The binder covered a largely hydrophobic surface on an archaeal protein annotated as a hydrogenase, where strands and a glycine-containing turn lay beside a helical stretch, with charged residues around the rim.

Target sequence: MCIAAPAKIVEINDNIATCDFGGVKQEAKLDLVEADIGSYVLIHSGYAIEVLTEEAAKESLNAWNELLEELENE

Starting nanobody (VHH) sequence: EVQLVESGGGLVQPGRSLTLSCAASGFTVSGSVMGWYRQAPGKQRELVALIFLDLTAYADSVKGRFTISRDNAKNSIYLQMNSLRPEDTALYYCAKIKKVDLFEASAEADYWGQGTQVTVSS

Structure prediction before any mutation:
Amino acid sequence: MCIAAPAKIVEINDNIATCDFGGVKQEAKLDLVEADIGSYVLIHSGYAIEVLTEEAAKESLNAWNELLEELENE
Amino acid sequence: EVQLVESGGGLVQPGRSLTLSCAASGFTVSGSVMGWYRQAPGKQRELVALIFLDLTAYADSVKGRFTISRDNAKNSIYLQMNSLRPEDTALYYCAKIKKVDLFEASAEADYWGQGTQVTVSS
Repeated sequence: MCIAAPAKIVEINDNIATCDFGGVKQEAKLDLVEADIGSYVLIHSGYAIEVLTEEAAKESLNAWNELLEELENE
Repeated sequence: EVQLVESGGGLVQPGRSLTLSCAASGFTVSGSVMGWYRQAPGKQRELVALIFLDLTAYADSVKGRFTISRDNAKNSIYLQMNSLRPEDTALYYCAKIKKVDLFEASAEADYWGQGTQVTVSS
């Protein structure tokens, strides 16, 4: 199963975004989307594949964190 | 009972490498968000690397020098530290992360190891 992770763009250089995920960073290519610093994106395979509104990013992150809680409680 | 046991720390000269290991028990690392934190004297503990499935991410201060990895068969994670600098001196902790926050740029752990000391000095 492929998993896309939500992240926040904090820097952009030459169509490559540096994205925050919980205080640590990964890079994502912006070839497939139009996004700015401060945008939330879903990252898959080193590409930003979708730009999220702040509300959608909260929902995605909440779902992600709920999955982690379910794994811990079983 | 959840346990995390770190090993591999030591005293090394600048520019050298170390590999830290963390053996987990009481849960499966392959289905968990795992991280390495470090705490230097007089500073707060900071997340330096995170791994979940194929996702890896690093603090700016270690990117390009440190690599986190996982061995599911040994239920363990590792931190390969290359090109070590004196500022990497810290107590390094393996942790199981329970929650990630994009709005405060933080990750919250619920289980920690006892830590392994890394000292980089000439």

Numbering runs sequentially along each chain and follows no antibody scheme. All structures and outcomes were computed, with a predicted interface score standing in for any assay.

The binder's CDR2 lay across target F21, V24 and K25, while CDR1 met target W64 and L68. CDR3 reached between the strands and the helical stretch. Each trial was made on, and compared with, the best design so far, called the template.

Trial 1 combined L102->W and F103->E in CDR3. L102 had nestled among target P6, A7, F21, Y40 and L61, and F103 against target Y40, E54, K58 and L61. The modelled interface deteriorated. No reliable pose emerged, but tryptophan may have crowded the first site, or glutamate may have suited the second poorly.

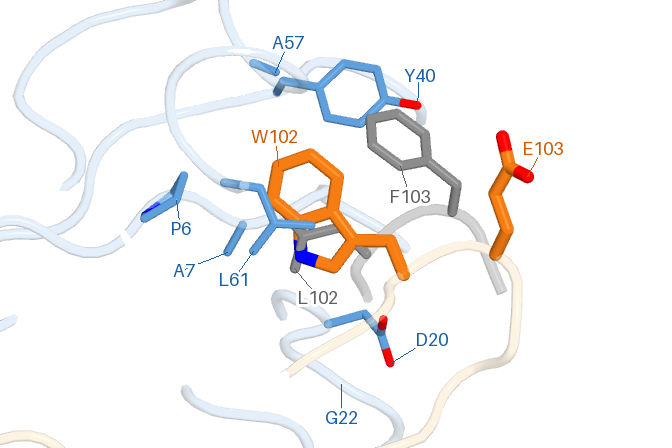
L102->W and F103->E near target P6, Y40 and L61, with old side chains gray, new ones orange and target residues blue. Only one of the repeated predictions is pictured each time, with dashes for its possible hydrogen bonds; the description keeps to bonds found in a majority of the models.

Trial 2 made the substitution A57->V in the binder's CDR2, where alanine had rested on target V24 and K25. The predicted loss was large, and the binder could not be placed with confidence. Neighbouring binder Y58 had shared a backbone hydrogen bond with target K25, so a branched side chain may have pushed closely apposed backbones apart.

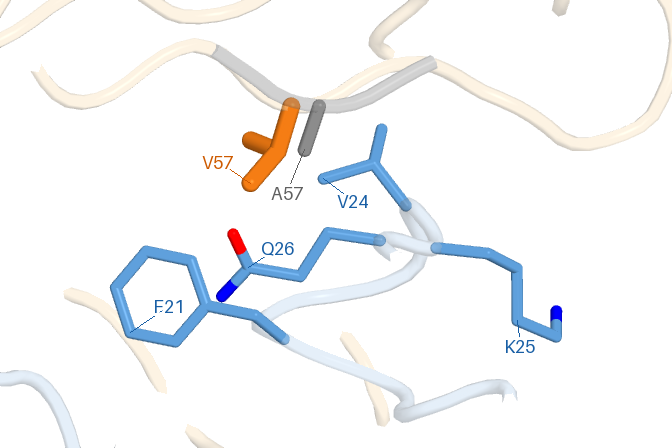
Binder A57->V beside target V24 and K25.

Trial 3 paired L50->G in CDR2 with D101->Q in CDR3. L50 had covered target F21 and V24, whereas D101 had only grazed target G22 and L61. The variant was far inferior by the score, and its pose was uncertain. Stripping leucine from a hydrophobic patch seemed the likelier cause, although neither substitution was tested alone.

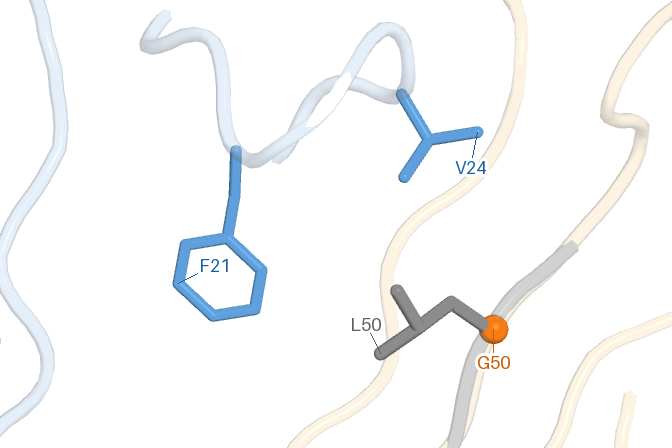
L50->G near target F21 and V24, with the variant laid onto the template's pose.

Trial 4 introduced G31->A in CDR1 and L102->R in CDR3. G31 had scarcely reached target L71, while L102 had occupied the pocket around target F21 and Y40. The modelled interface deteriorated sharply, leaving no trustworthy pose. Burying a charge among nonpolar residues was a plausible cause, though the alanine's share could not be separated.

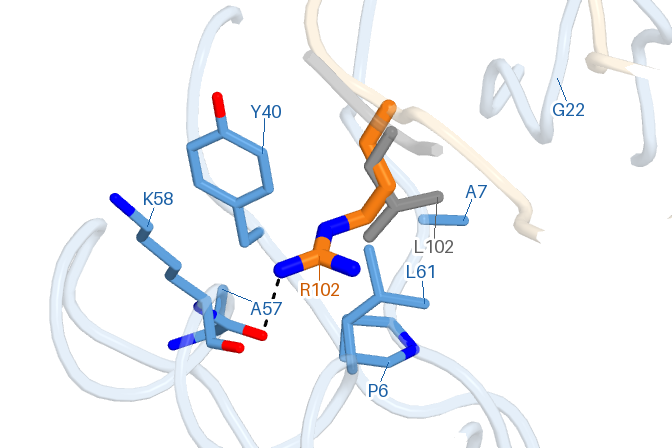
L102->R among target P6, A7, Y40 and L61.

Trial 5 tested T56->H in CDR2, where threonine had brushed target Q26. The score was essentially unchanged, so the starting design remained the template. Histidine only skimmed target K25 and Q26, suggesting a peripheral position. Elsewhere, binder F103 picked up contact with target A57.

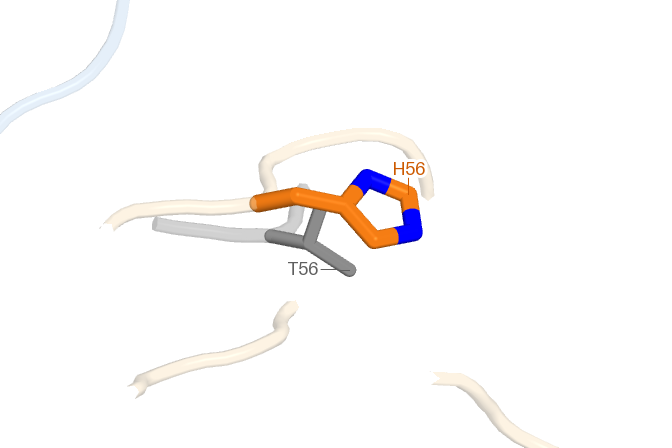
T56->H, with no target residue close enough to be drawn.

Trial 6 made the substitution G31->R at the CDR1 glycine that had lain just within reach of target L71. It was expected to enhance affinity, and the variant became the template. Arginine packed against target L71, hydrogen-bonded to its backbone and formed a salt bridge with target E74. Binder F52 and F103 also gained contacts with target L71 and A57, respectively. The added contacts may have helped, or replacing a flexible glycine may simply have steadied the loop.

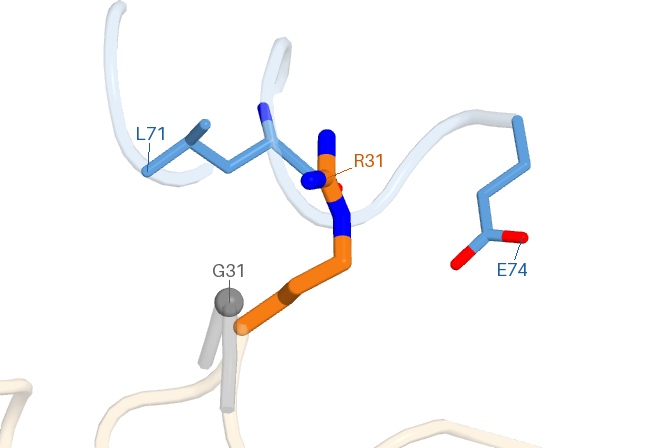
G31->R beside target L71 and E74.

Trial 7 combined R31->T with S106->T in CDR3. R31 had engaged target L71 and E74, and S106 had lightly touched target G22 and G23. The score held about level, and the template kept arginine. T31 made only marginal contact with target L71, while T106 behaved like serine. This suggested that having something other than glycine at position 31 mattered more than the salt bridge.

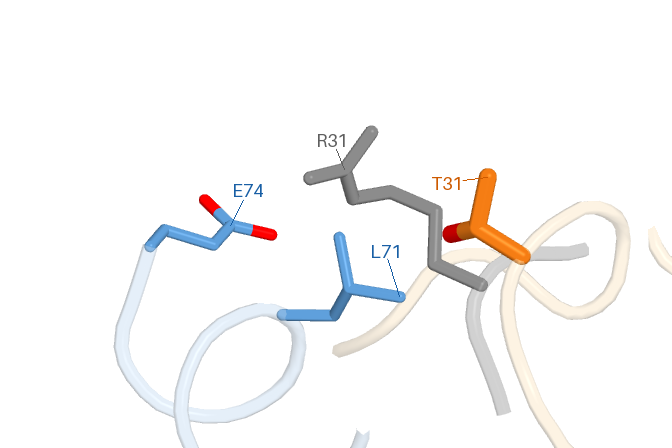
R31->T beside target L71 and E74.

Trial 8 joined V33->H in CDR1 to K99->N in CDR3. V33 had leaned on target W64 and L68, and K99 had only grazed target N65 in this template. The result was a predicted loss. Histidine kept target L68 but exchanged W64 for F21, while asparagine stayed marginal. A polar ring may have suited this hydrophobic patch poorly, though the two effects were not separated.

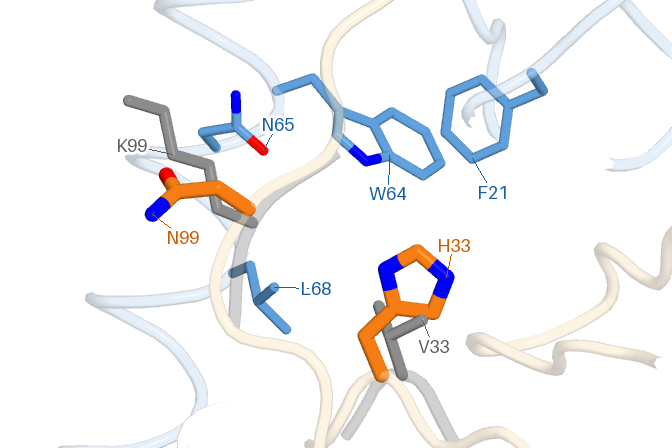
V33->H and K99->N near target F21, W64, N65 and L68.

Trial 9 brought D101->N and A105->S into CDR3. D101 had skimmed target G22 and L61, and A105 had shared a backbone hydrogen bond with target G23. Predicted affinity hardly moved, and neither substitution was kept. Asparagine remained peripheral, and serine bonded to target D20 instead, perhaps an even trade of hydrogen bonds.

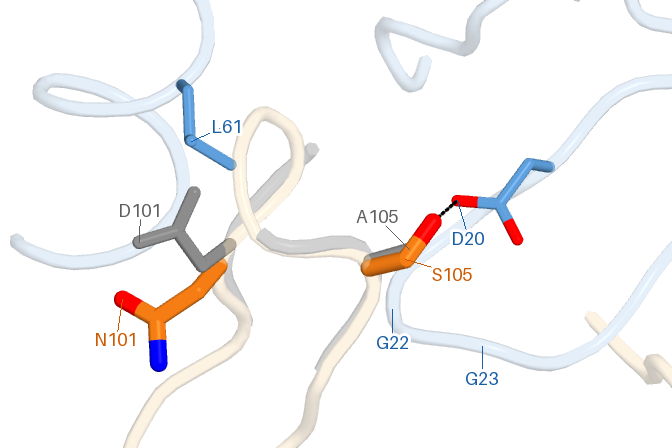
D101->N and A105->S near target D20, G22, G23 and L61.

Trial 10 examined F103->Y, at a CDR3 ring that had sat against target Y40, A57, K58 and L61 in the template. The variant was inferior by the score. Tyrosine reached target E54 and hydrogen-bonded to its backbone, but lost packing with target A57 and L61. Accommodating the hydroxyl apparently cost more than the bond returned.

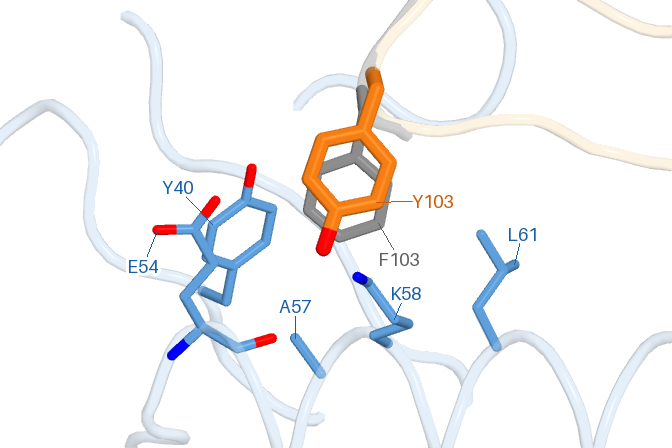
F103->Y among target Y40, E54, A57, K58 and L61.

Trial 11 made the substitution Y58->F in CDR2, where the backbone had been hydrogen-bonded to that of target K25. The modelled interface was comparable, and the template stood. The bond persisted, as expected for a main-chain interaction that did not involve the hydroxyl.

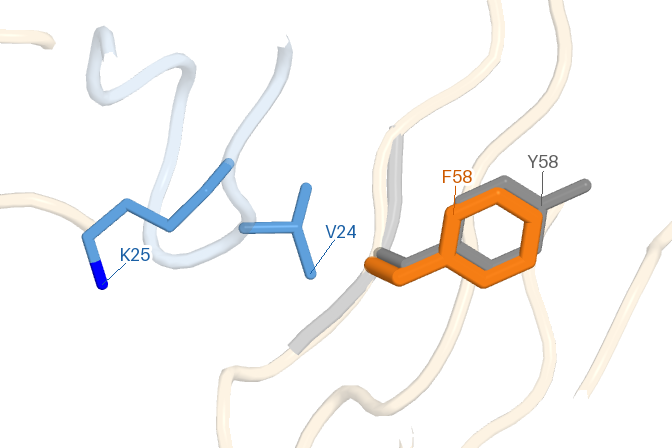
Y58->F beside target V24 and K25.

Trial 12 tested L102->I in the pocket formed by target P6, A7, F21, Y40 and L61. The modelled interface improved, and isoleucine was carried forward. It touched the same residues, so the contacts did not explain the gain. Branching nearer the backbone may have given a closer fit at the same size and hydrophobicity.

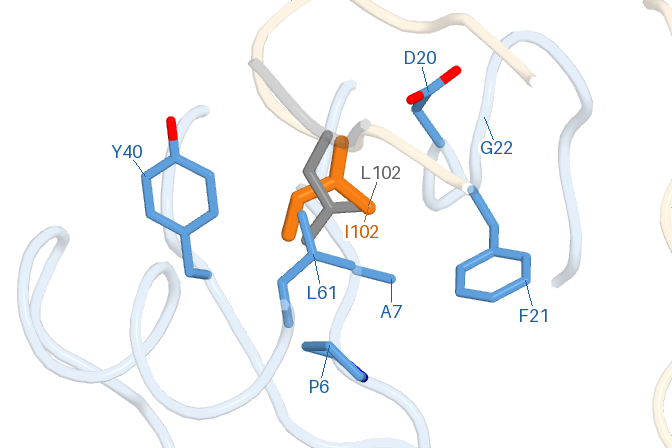
L102->I among target P6, A7, F21, Y40 and L61.

Trial 13 paired L53->R in CDR2 with F103->Y. L53 had contacted target I3, and F103 had retained its site against target Y40 and the helix. The pair was expected to reduce affinity. Arginine merely brushed target C2, while tyrosine bonded to the backbones of target E54 and K58, keeping L61 but again losing target A57. Binder R31, F52 and A107 also lost interactions. Given trial 10, tyrosine probably contributed, but the arginine's effect remained unclear.

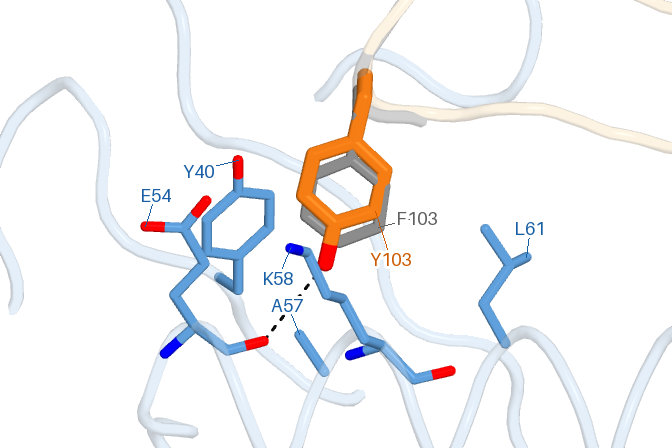
F103->Y near target Y40, E54, K58 and L61.

Trial 14 introduced D54->W in CDR2, where aspartate had scarcely met target C2. The outcome was a predicted loss. Tryptophan bonded to the backbone of target I3 and lay against target A5, I43, H44 and S45, while binder R31 lost its bond to target L71. Fitting the bulky ring may have shifted the binder, so a broader footprint did not mean a more favorable one.

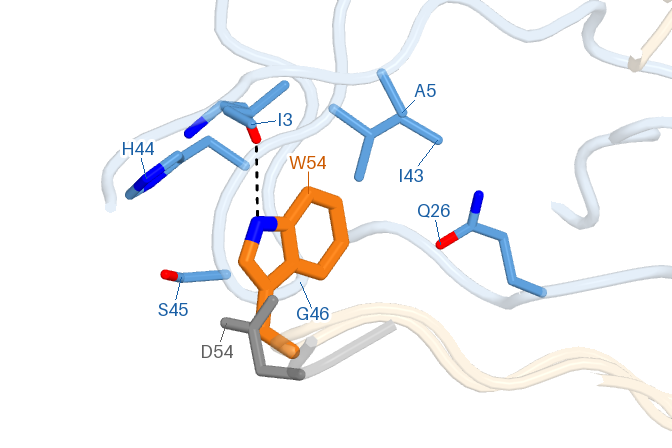
D54->W near target I3, A5, I43, H44 and S45.

Trial 15 combined Y58->W and K99->R. Y58 had held target K25 through its backbone, and K99 had lain at the fringe of target N65. There was no appreciable predicted change, and the template was retained. Tryptophan preserved the bond and added packing with target K25 and Q26, while arginine stayed marginal. As in trial 11, the choice of aromatic ring seemed unimportant here.

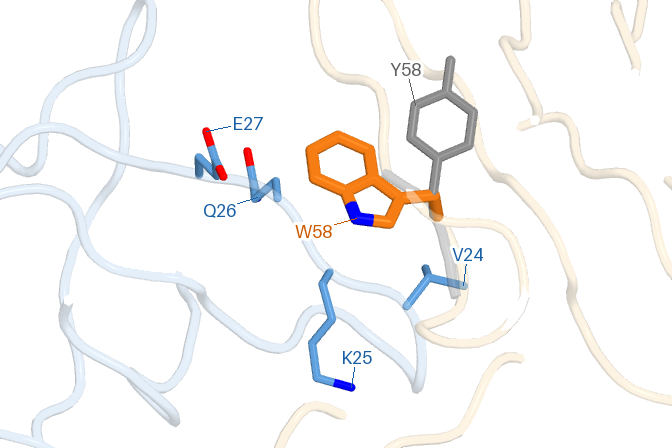
Y58->W beside target K25 and Q26.

Trial 16 paired V33->L in CDR1 with L53->Y in CDR2. V33 had touched target W64 and L68, and L53 had touched target I3. The variant was superior by the score and became the template. Leucine kept both helix contacts, while tyrosine settled against target M1. Fuller hydrophobic packing at either site could have been responsible.

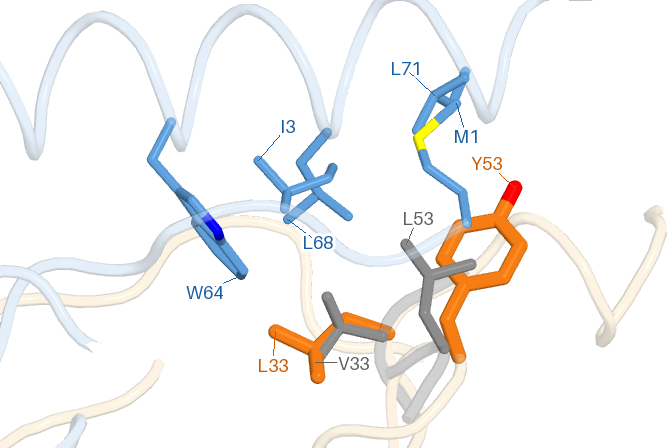
V33->L and L53->Y near target M1, I3, W64 and L68.

The best design overall carried G31->R, V33->L, L53->Y and L102->I. It was far superior to the start by the score, and its interface was predicted with confidence.

Final sequence: EVQLVESGGGLVQPGRSLTLSCAASGFTVSRSLMGWYRQAPGKQRELVALIFYDLTAYADSVKGRFTISRDNAKNSIYLQMNSLRPEDTALYYCAKIKKVDIFEASAEADYWGQGTQVTVSS

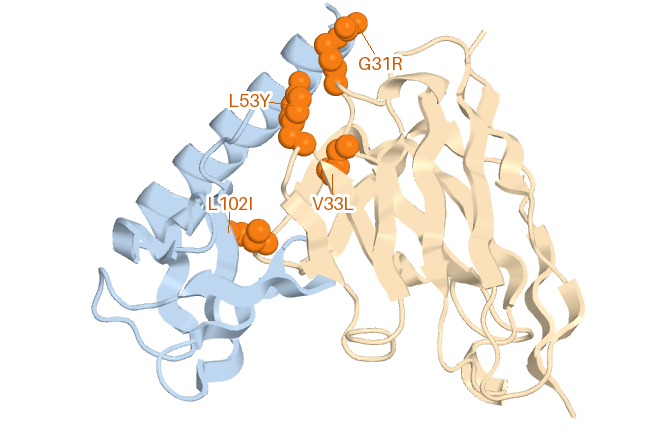
The final complex, with the target pale blue, the binder pale orange and side chains differing from the start as orange spheres.

The predictions favored a closely fitted hydrophobic core. In CDR3, this meant isoleucine at binder position 102, in the pocket around target F21 and Y40, and phenylalanine at 103, against the helix. In CDR2, L50 and a small A57 covered target V24, while binder F52 and an aliphatic residue at 33 covered target W64 and L68. Binder L33 and Y53 were favored as a pair.

At the rim, the preferred model had arginine at binder position 31, although a threonine variant scored similarly. Binder D60, K63 and K96 formed salt bridges with target K25, E27 and E72, respectively, but were never varied. Binder positions 56, 58, 99, 101, 105 and 106 tolerated some change.

The predictions argued against added bulk at binder positions 54 and 57 and a hydroxyl on the ring at 103. With less certainty, because the substitutions came in pairs, they also disfavored glycine at 50, histidine at 33, tryptophan at 102, and charge at 102 or 103.